# A Nanobody Against an eL8-Family Protein

The target is a ribosomal protein eL8/eL30/eS12/Gadd45 domain-containing protein from an Acholeplasmataceae bacterium. Its binding site is mostly helical and centers on a stretch near the N-terminus, where hydrophobic side chains lie among lysines.

Target sequence: MNKGLQIIGLAYKAGKLVTGEDKVLRMLKQNKLCLVLVAKDASPKTIDKFDRKAYFYKTPINLDYTCDELSQSIGKPMIKILGLTDKGFFEALKRNLNGGAMHES

The binder is a nanobody of 118 residues, numbered sequentially along the chain rather than by an antibody scheme.

Starting sequence: EVQLVESGGGLVQPGRSLTLSCAASGFTVDDNIMGWYRQAPGKQRELVAAIFDDIIFYADSVKGRFTISRDNAKNSIYLQMNSLRPEDTALYYCAAEEDVGGGLEEYWGQGTQVTVSS

The predicted pose of the binder on its target:
């Protein structure tokens, strides 16, 4: 469980995460993301929006973590949406997910 | 109590090599994020290399020249620095992140100086 958040935190320090709804959407449309992370306690409207966009651009989406967990992992407040740009970190994260499946979108 | 102790710094000529060591106590390097950071005078501290499980990261400025490694038996990490350049001159820190149940804790060594000069 916490290994996933540690991997997310390291990816942020390594410059392989982008934050913010607008930037994540822009990079998603450019096919520059390996994974979209959306807080599971984000509004249903927000979750549906990103689920549909990730599906359209054929990018996996992860809904395993809360806003508080994502925020703590990167040391920033109010983090609901993240984009991962590095395949190596994505593969490491996939290996460390417990009980959850990535949504292919 | 967690302690990180760096060693191996020094004054070397450009093109030479150094190996930095970081001995950890109070936690296990195997299951935690370990990293090397550096800070040159007047600049912000930057991540140079990190190791976590099977993940290894290098800053672009050191790829191909620096190698991070972990020795679980000695509870230590190392930074092999080859082909050193004057711009590698900095105070080098060992750092760790540990999951302590209620969040992540960061630990820092006191640093070891690397000076690359003719």
């Amino acid at each position: 469980m916490n290994k996933g958040l540690q991997i997310i935190g390291l990816a942020y320090k390594a410059g392989k995460l982008v934050t913010g709804e607008d930037k994540v959407l822009r990079m998603l449309k450019q096919n520059k993301l390996c994974l979209v992370l959306v807080a599971k306690d984000a509004s249903p409207k927000t979750i549906d929006k990103f689920d549909r966009k990730a599906y359209f651009y054929k990018t996996p989406i992860n809904l395993d973590y809360t806003c508080d967990e994502l925020s703590q992992s990167i040391g920033k407040p109010m983090i609901k949406i993240l984009g991962l740009t590095d395949k190596g970190f994505f593969e490491a994260l996939k290996r460390n997910l417990n009980g959850g499946a990535m949504h292919e979108s | 109590e967690v302690q990180l102790v760096e060693s191996g710094g020094g004054l070397v000529q450009p093109g030479r090599s150094l190996t930095l060591s970081c001995a950890a106590s109070g936690f296990t390097v195997d299951d935690n994020i370990m990293g090397w950071y550096r800070q040159a005078p007047g600049k912000q501290r930057e991540l140079v290399a990190a190791i976590f499980d099977d993940i290894i990261f290098y800053a672009d400025s050191v790829k191909g020249r620096f190698t991070i490694s972990r020795d679980n038996a000695k509870n230590s990490i190392y930074l092999q620095m080859n082909s050193l350049r004057p711009e590698d001159t900095a105070l080098y820190y060992c750092a760790a992140e540990e999951d302590v149940g209620g969040g992540l804790e960061e630990y820092w060594g006191q640093g070891t100086q690397v000076t690359v000069s003719s």

All structures and binding outcomes here are computed predictions, not laboratory measurements. Each trial mutates the working design, meaning the best so far, and is compared with it.

## CDR1, CDR2 and the surrounding contacts

Trial 1 makes I33F in CDR1, where the binder's Ile33 rests against the target's Gln6 and Leu10. Modeling suggests that the binder loses affinity, so the mutation is dropped. The variant cannot be placed reliably on the target, leaving no new contacts to inspect. A phenyl ring may be too bulky here.

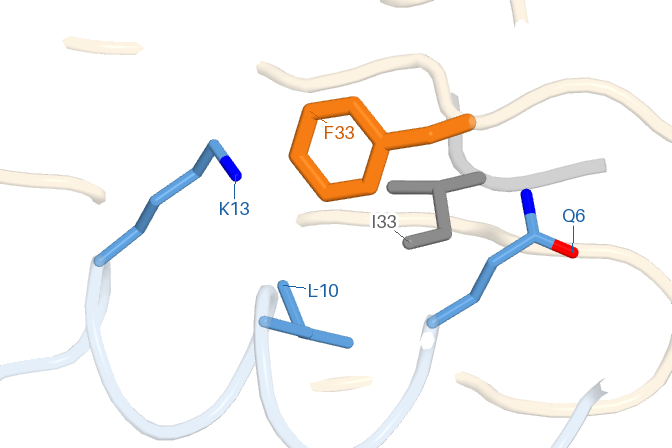
I33F, with the old side chain in gray, the new one in orange, and target residues Gln6, Leu10 and Lys13 in blue. Dashes in these pictures mark polar contacts in a single prediction; the text counts only contacts that most of the models share.

Trial 2 pairs F57L in CDR2 with E97K in CDR3. Phe57 touches the target's Ala14, while Glu97 forms a salt bridge with its Lys13. What the pair does is reduce predicted binding, and neither mutation is kept. The pose is uncertain. Lost ring surface or repulsion between lysines could be responsible.

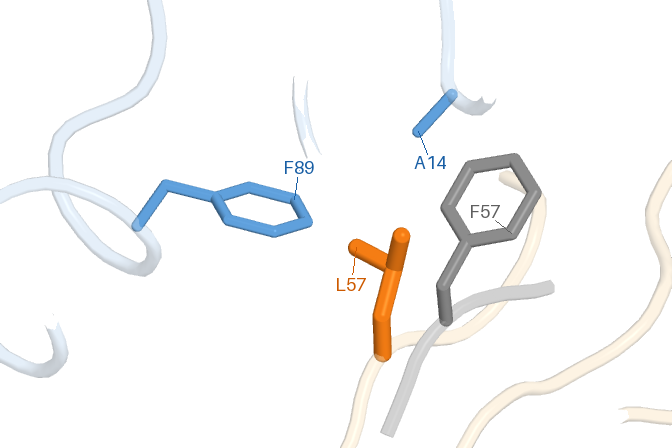
F57L beside target residues Ala14 and Phe89.

Trial 3, F52W, enlarges a CDR2 ring that lies against the target's Lys3, Gln6 and Ile7. The computed verdict is that it destabilizes binding, so Phe52 stays. No dependable complex emerges, but the larger indole plausibly fits the helix surface less well.

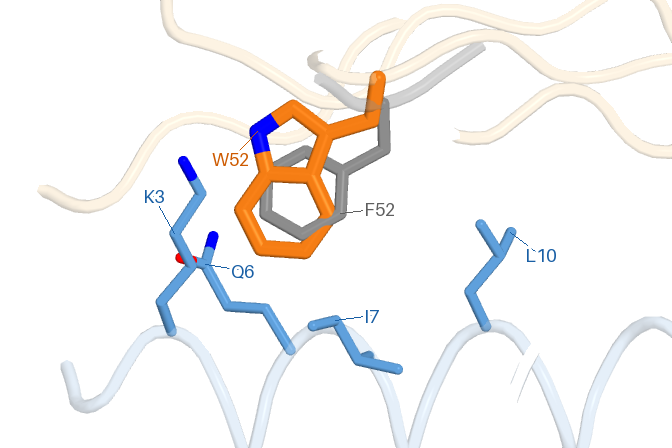
F52W with target residues Lys3, Gln6, Ile7 and Leu10.

Trial 4, F52A, removes the ring that covers those same target residues. Modeling indicates a loss of affinity, and the mutation is set aside. Although the new geometry is unresolved, a methyl group probably cannot replace the ring's hydrophobic surface.

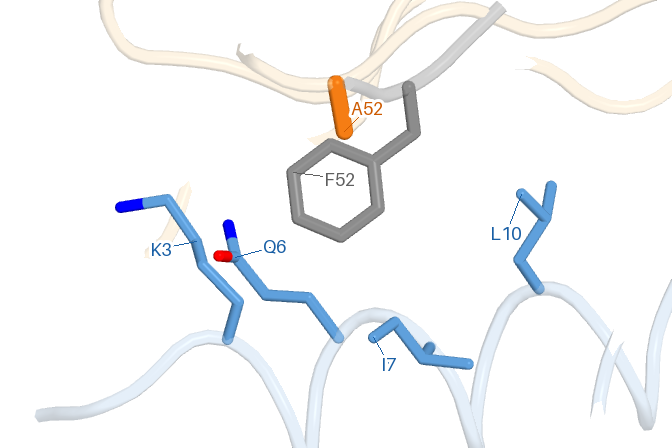
F52A with target residues Lys3, Gln6, Ile7 and Leu10.

Trial 5 combines I33S and F52N, replacing side chains that together cover the target's Lys3, Gln6, Ile7 and Leu10. The predicted effect is weaker binding, and both are discarded. No trustworthy pose results. Small polar groups would be expected to bury the target's isoleucine and leucine poorly.

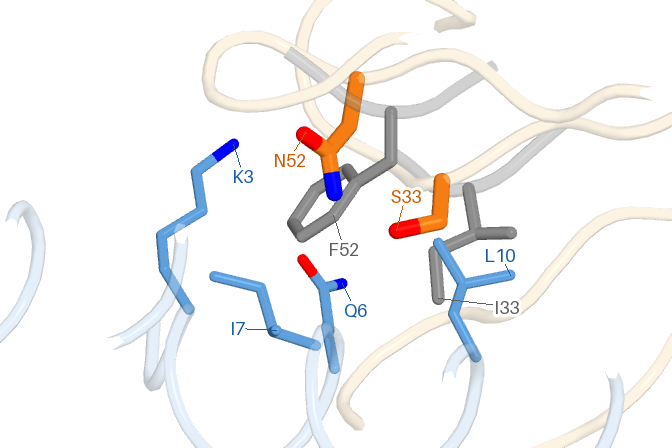
F52N and I33S near target residues Lys3, Gln6, Ile7 and Leu10.

Trial 6 makes F52R at the same helix contact, plus D99S in CDR3, where Asp99 only grazes the target's Asn2 and Gln6. The modeled verdict is strongly destabilizing for binding, and the working design stands. The arrangement is unclear, though an arginine beside the target's Lys3 could add repulsion to lost packing. The serine's share is unknown.

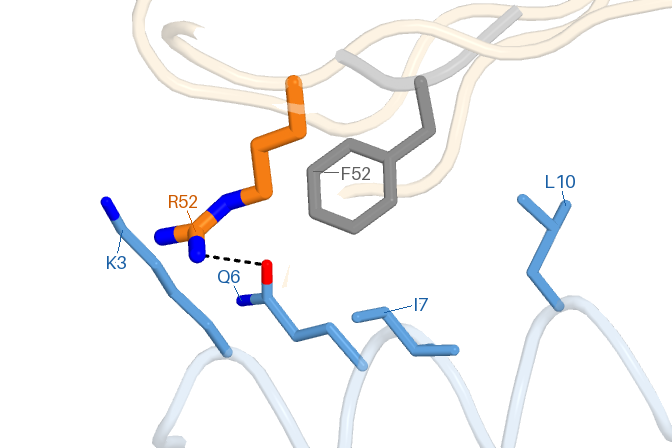
F52R with target residues Lys3, Gln6, Ile7 and Leu10.

Trial 7 joins F52L to L104Y in CDR3. Both original side chains contact the target's Gln6. Modeling suggests that affinity falls, so neither mutation carries forward. The variant has no reliable placement. Leucine may lack the flat surface of phenylalanine, or tyrosine may crowd CDR3.

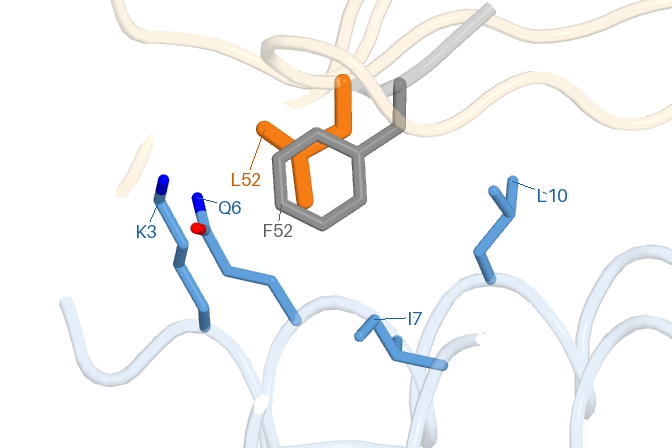
F52L with target residues Lys3, Gln6, Ile7 and Leu10.

Trial 8 combines F52L with I33D, changing the cover over the target's Gln6, Ile7 and Leu10. What this does is sharply reduce predicted binding, and the pair is rejected. Its contacts cannot be assigned. Since the other F52L variant loses less, burying aspartate against the target's Leu10 is a reasonable suspect.

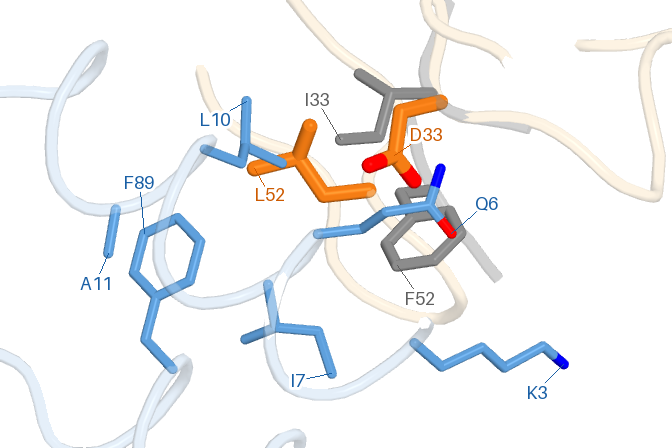
F52L and I33D, laid onto the earlier design's pose, with target residues Lys3, Gln6, Ile7, Leu10, Ala11 and Phe89.

## The polar rim

Trial 9 makes D54Q in CDR2 and E106W in CDR3. Asp54 and Glu106 form salt bridges with the target's Arg95 and Lys13, respectively. The computed verdict is a large destabilization of binding, so the starting design remains. No clear pose is found, but removing both acids probably costs attraction to this basic surface, and tryptophan may also clash.

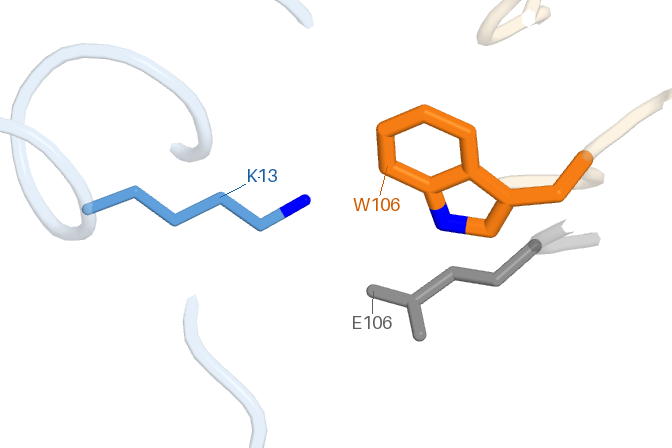
E106W beside target residue Lys13.

Trial 10 makes G103R in CDR3, where the glycine has no consistent contact with the target. Modeling suggests that the binder gains affinity, and this variant becomes the working design. Arg103 only brushes the target's Gln72, which hardly explains the gain. Replacing a flexible glycine might help settle the loop.

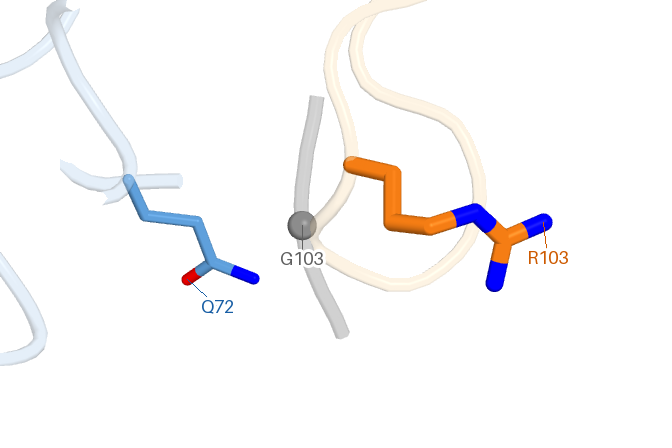
G103R beside target residue Gln72.

## The hydrophobic face of CDR2

Trial 11 combines A50W and F52E. The binder's Ala50 sits against the target's Leu10, with Phe52 nearby on the same helix. The effect is a steep drop in predicted binding, and neither is kept. The complex is poorly defined. Tryptophan may overfill a tight space, while glutamate brings charge to a hydrophobic patch.

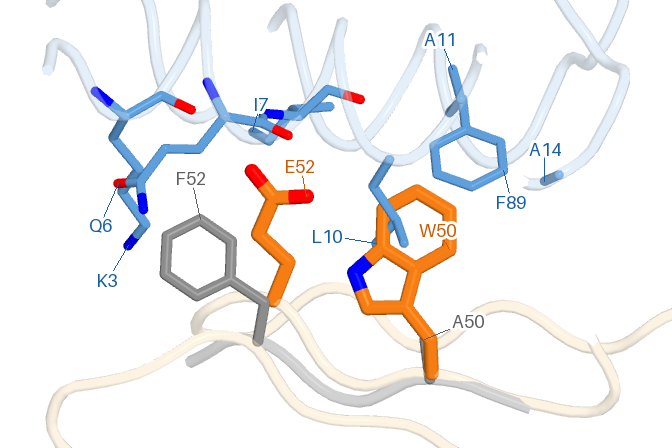
F52E and A50W, laid onto the earlier design's pose, with target residues Lys3, Gln6, Ile7, Leu10, Ala11, Ala14 and Phe89.

Trial 12 makes F57I. In the working design, Phe57 contacts both Ala14 and Phe89 of the target. The predicted verdict is strongly destabilizing for binding, so the ring stays. Even without a dependable pose, this single mutation suggests that hydrophobicity alone is insufficient: a shorter, branched side chain probably cannot span both partners.

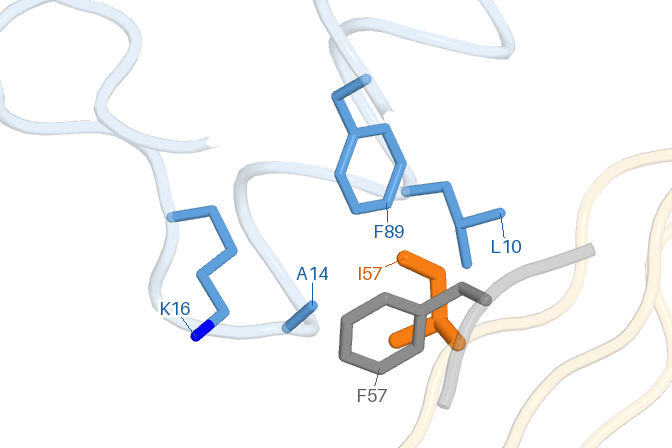
F57I with target residues Leu10, Ala14, Lys16 and Phe89.

## CDR3 and the N-terminal helix

Trial 13 pairs I33V with E97T. Ile33 touches the target's Gln6 and Leu10, and Glu97 lies along its Lys13, forming a salt bridge. What the pair does is boost predicted binding, and both mutations join the working design.

Val33 keeps the isoleucine's partners. Thr97 makes a backbone hydrogen bond to the target's Gln6 and a hydrogen bond to its Lys13. Elsewhere, the binder's Asp99, Arg103 and Leu104 settle against the target's Gln6, Gln72 and Leu5, respectively, while Asp99 and Leu104 let go of its Met1. The gain may reflect a better seated CDR3, but neither mutation can be credited alone.

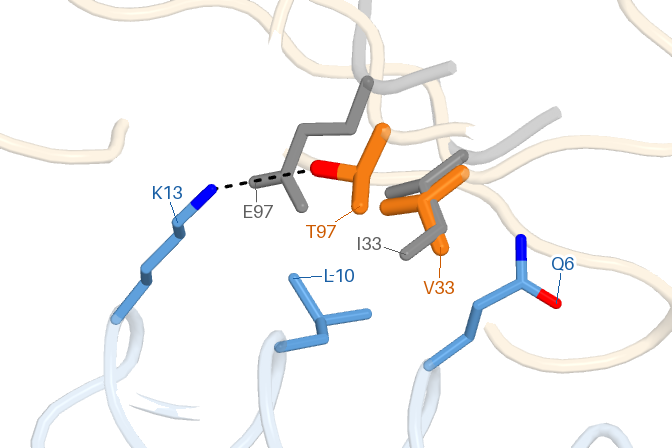
I33V and E97T with target residues Gln6, Leu10 and Lys13.

Trial 14 makes T97Q and G102P, both in CDR3. Thr97 holds the hydrogen bonds just described, and Gly102 skims the target's Leu5. Modeling points to lower affinity, and the working design is unchanged. Gln97 makes only glancing contact with the target's Gln6, Gly9 and Lys13, as does Pro102 with its Gln72. The binder's Leu104 also leaves the target's Leu5. The longer glutamine or the rigid proline may displace the loop.

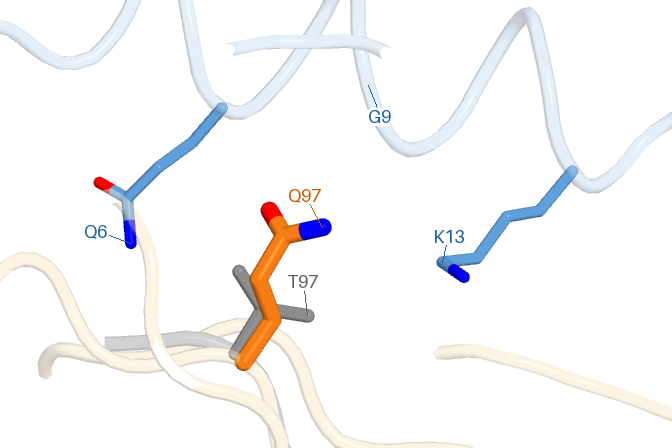
T97Q with target residues Gln6, Gly9 and Lys13.

Trial 15 combines F52D with R103H. Phe52 covers the target's N-terminal helix, while Arg103 by now rests on the target's Gln72 and forms a salt bridge with its Asp68. The computed verdict is a major loss of binding, and both are dropped. The new contacts are uncertain. Aspartate is unlikely to replace the ring's packing, and a shorter, mostly neutral histidine would probably lose the salt bridge.

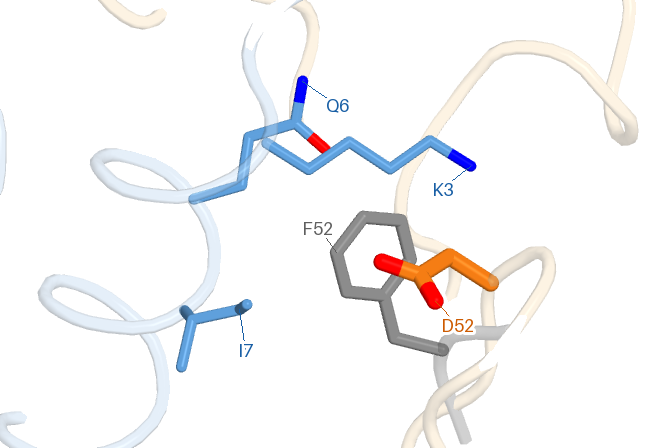
F52D with target residues Lys3, Gln6 and Ile7.

Trial 16 makes E98L and E106D in CDR3. Glu98 scarcely reaches the target's Gln6, whereas Glu106 pairs with its Lys13. The predicted effect is stronger binding, and both mutations are kept.

Leu98 has no persistent target contact, and Asp106 preserves the salt bridge. The binder's Asp99 and Leu104 return to the target's Met1, with Asp99 hydrogen bonding to its backbone. Meanwhile, Val33 and Asp99 lose their packing against the target's Gln6, and Thr97 loses its hydrogen bond to Lys13. The loop may sit more favorably, but this exchange of contacts does not clearly explain the gain or show which mutation matters.

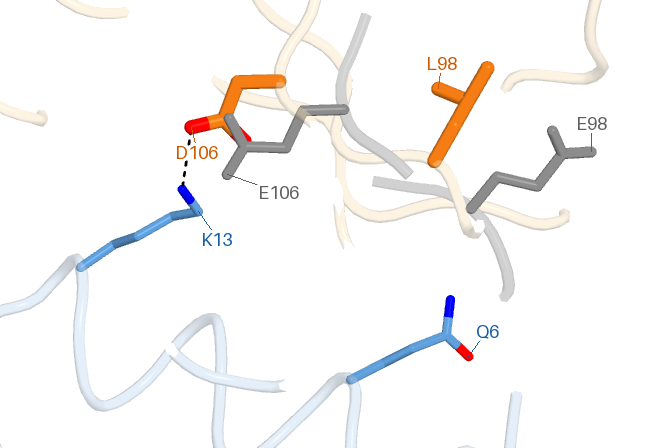
E106D and E98L with target residues Gln6 and Lys13.

## The interface as a whole

The best design comes from trial 16 and carries I33V, E97T, E98L, G103R and E106D. It is predicted to bind far better than the starting design, and its interface is modeled with confidence.

Final sequence: EVQLVESGGGLVQPGRSLTLSCAASGFTVDDNVMGWYRQAPGKQRELVAAIFDDIIFYADSVKGRFTISRDNAKNSIYLQMNSLRPEDTALYYCAATLDVGGRLEDYWGQGTQVTVSS

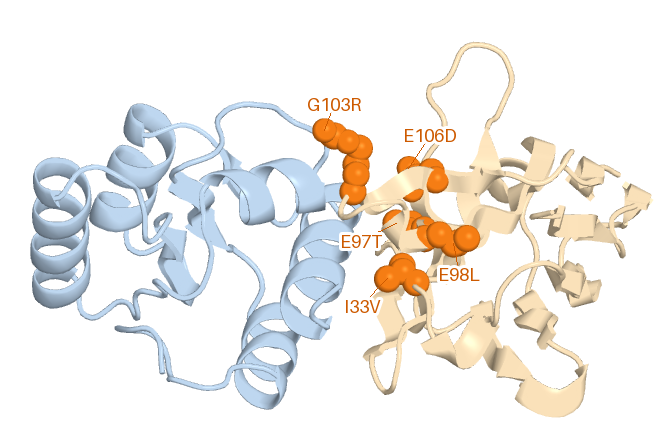
The final complex, with the target in pale blue, the binder in pale orange, and side chains that differ from the start as orange spheres.

The predictions favor a closely fitted hydrophobic center. Phenylalanine at binder position 52 covers the target's Lys3, Gln6 and Ile7, and another at 57 spans its Ala14 and Phe89. Compact nonpolar residues at 33 and 50 meet the target's Leu10. The binder's Ile55 extends this patch to the target's Ile7 and Ala92, and framework Leu47 lies against its Lys13 and Ala14.

Around that center, the predictions favor acids facing the target's basic residues: binder Asp53 with Lys3, Asp54 with Arg95, and Asp106 with Lys13. The preferred CDR3 has a small polar threonine at 97, arginine in place of glycine at 103, and Asp99 and Leu104 against the target's N-terminus. Its acids at 97 and 98 appear dispensable in the combinations tried.

The clearest changes to avoid, on these predictions, are resizing the ring at 52, replacing the ring at 57, and adding a ring at 33. Paired mutations also argue, less directly, against polar or charged groups at 33 and 52, bulk at 50, lysine or glutamine at 97, and removing the acids at 54 and 106 together.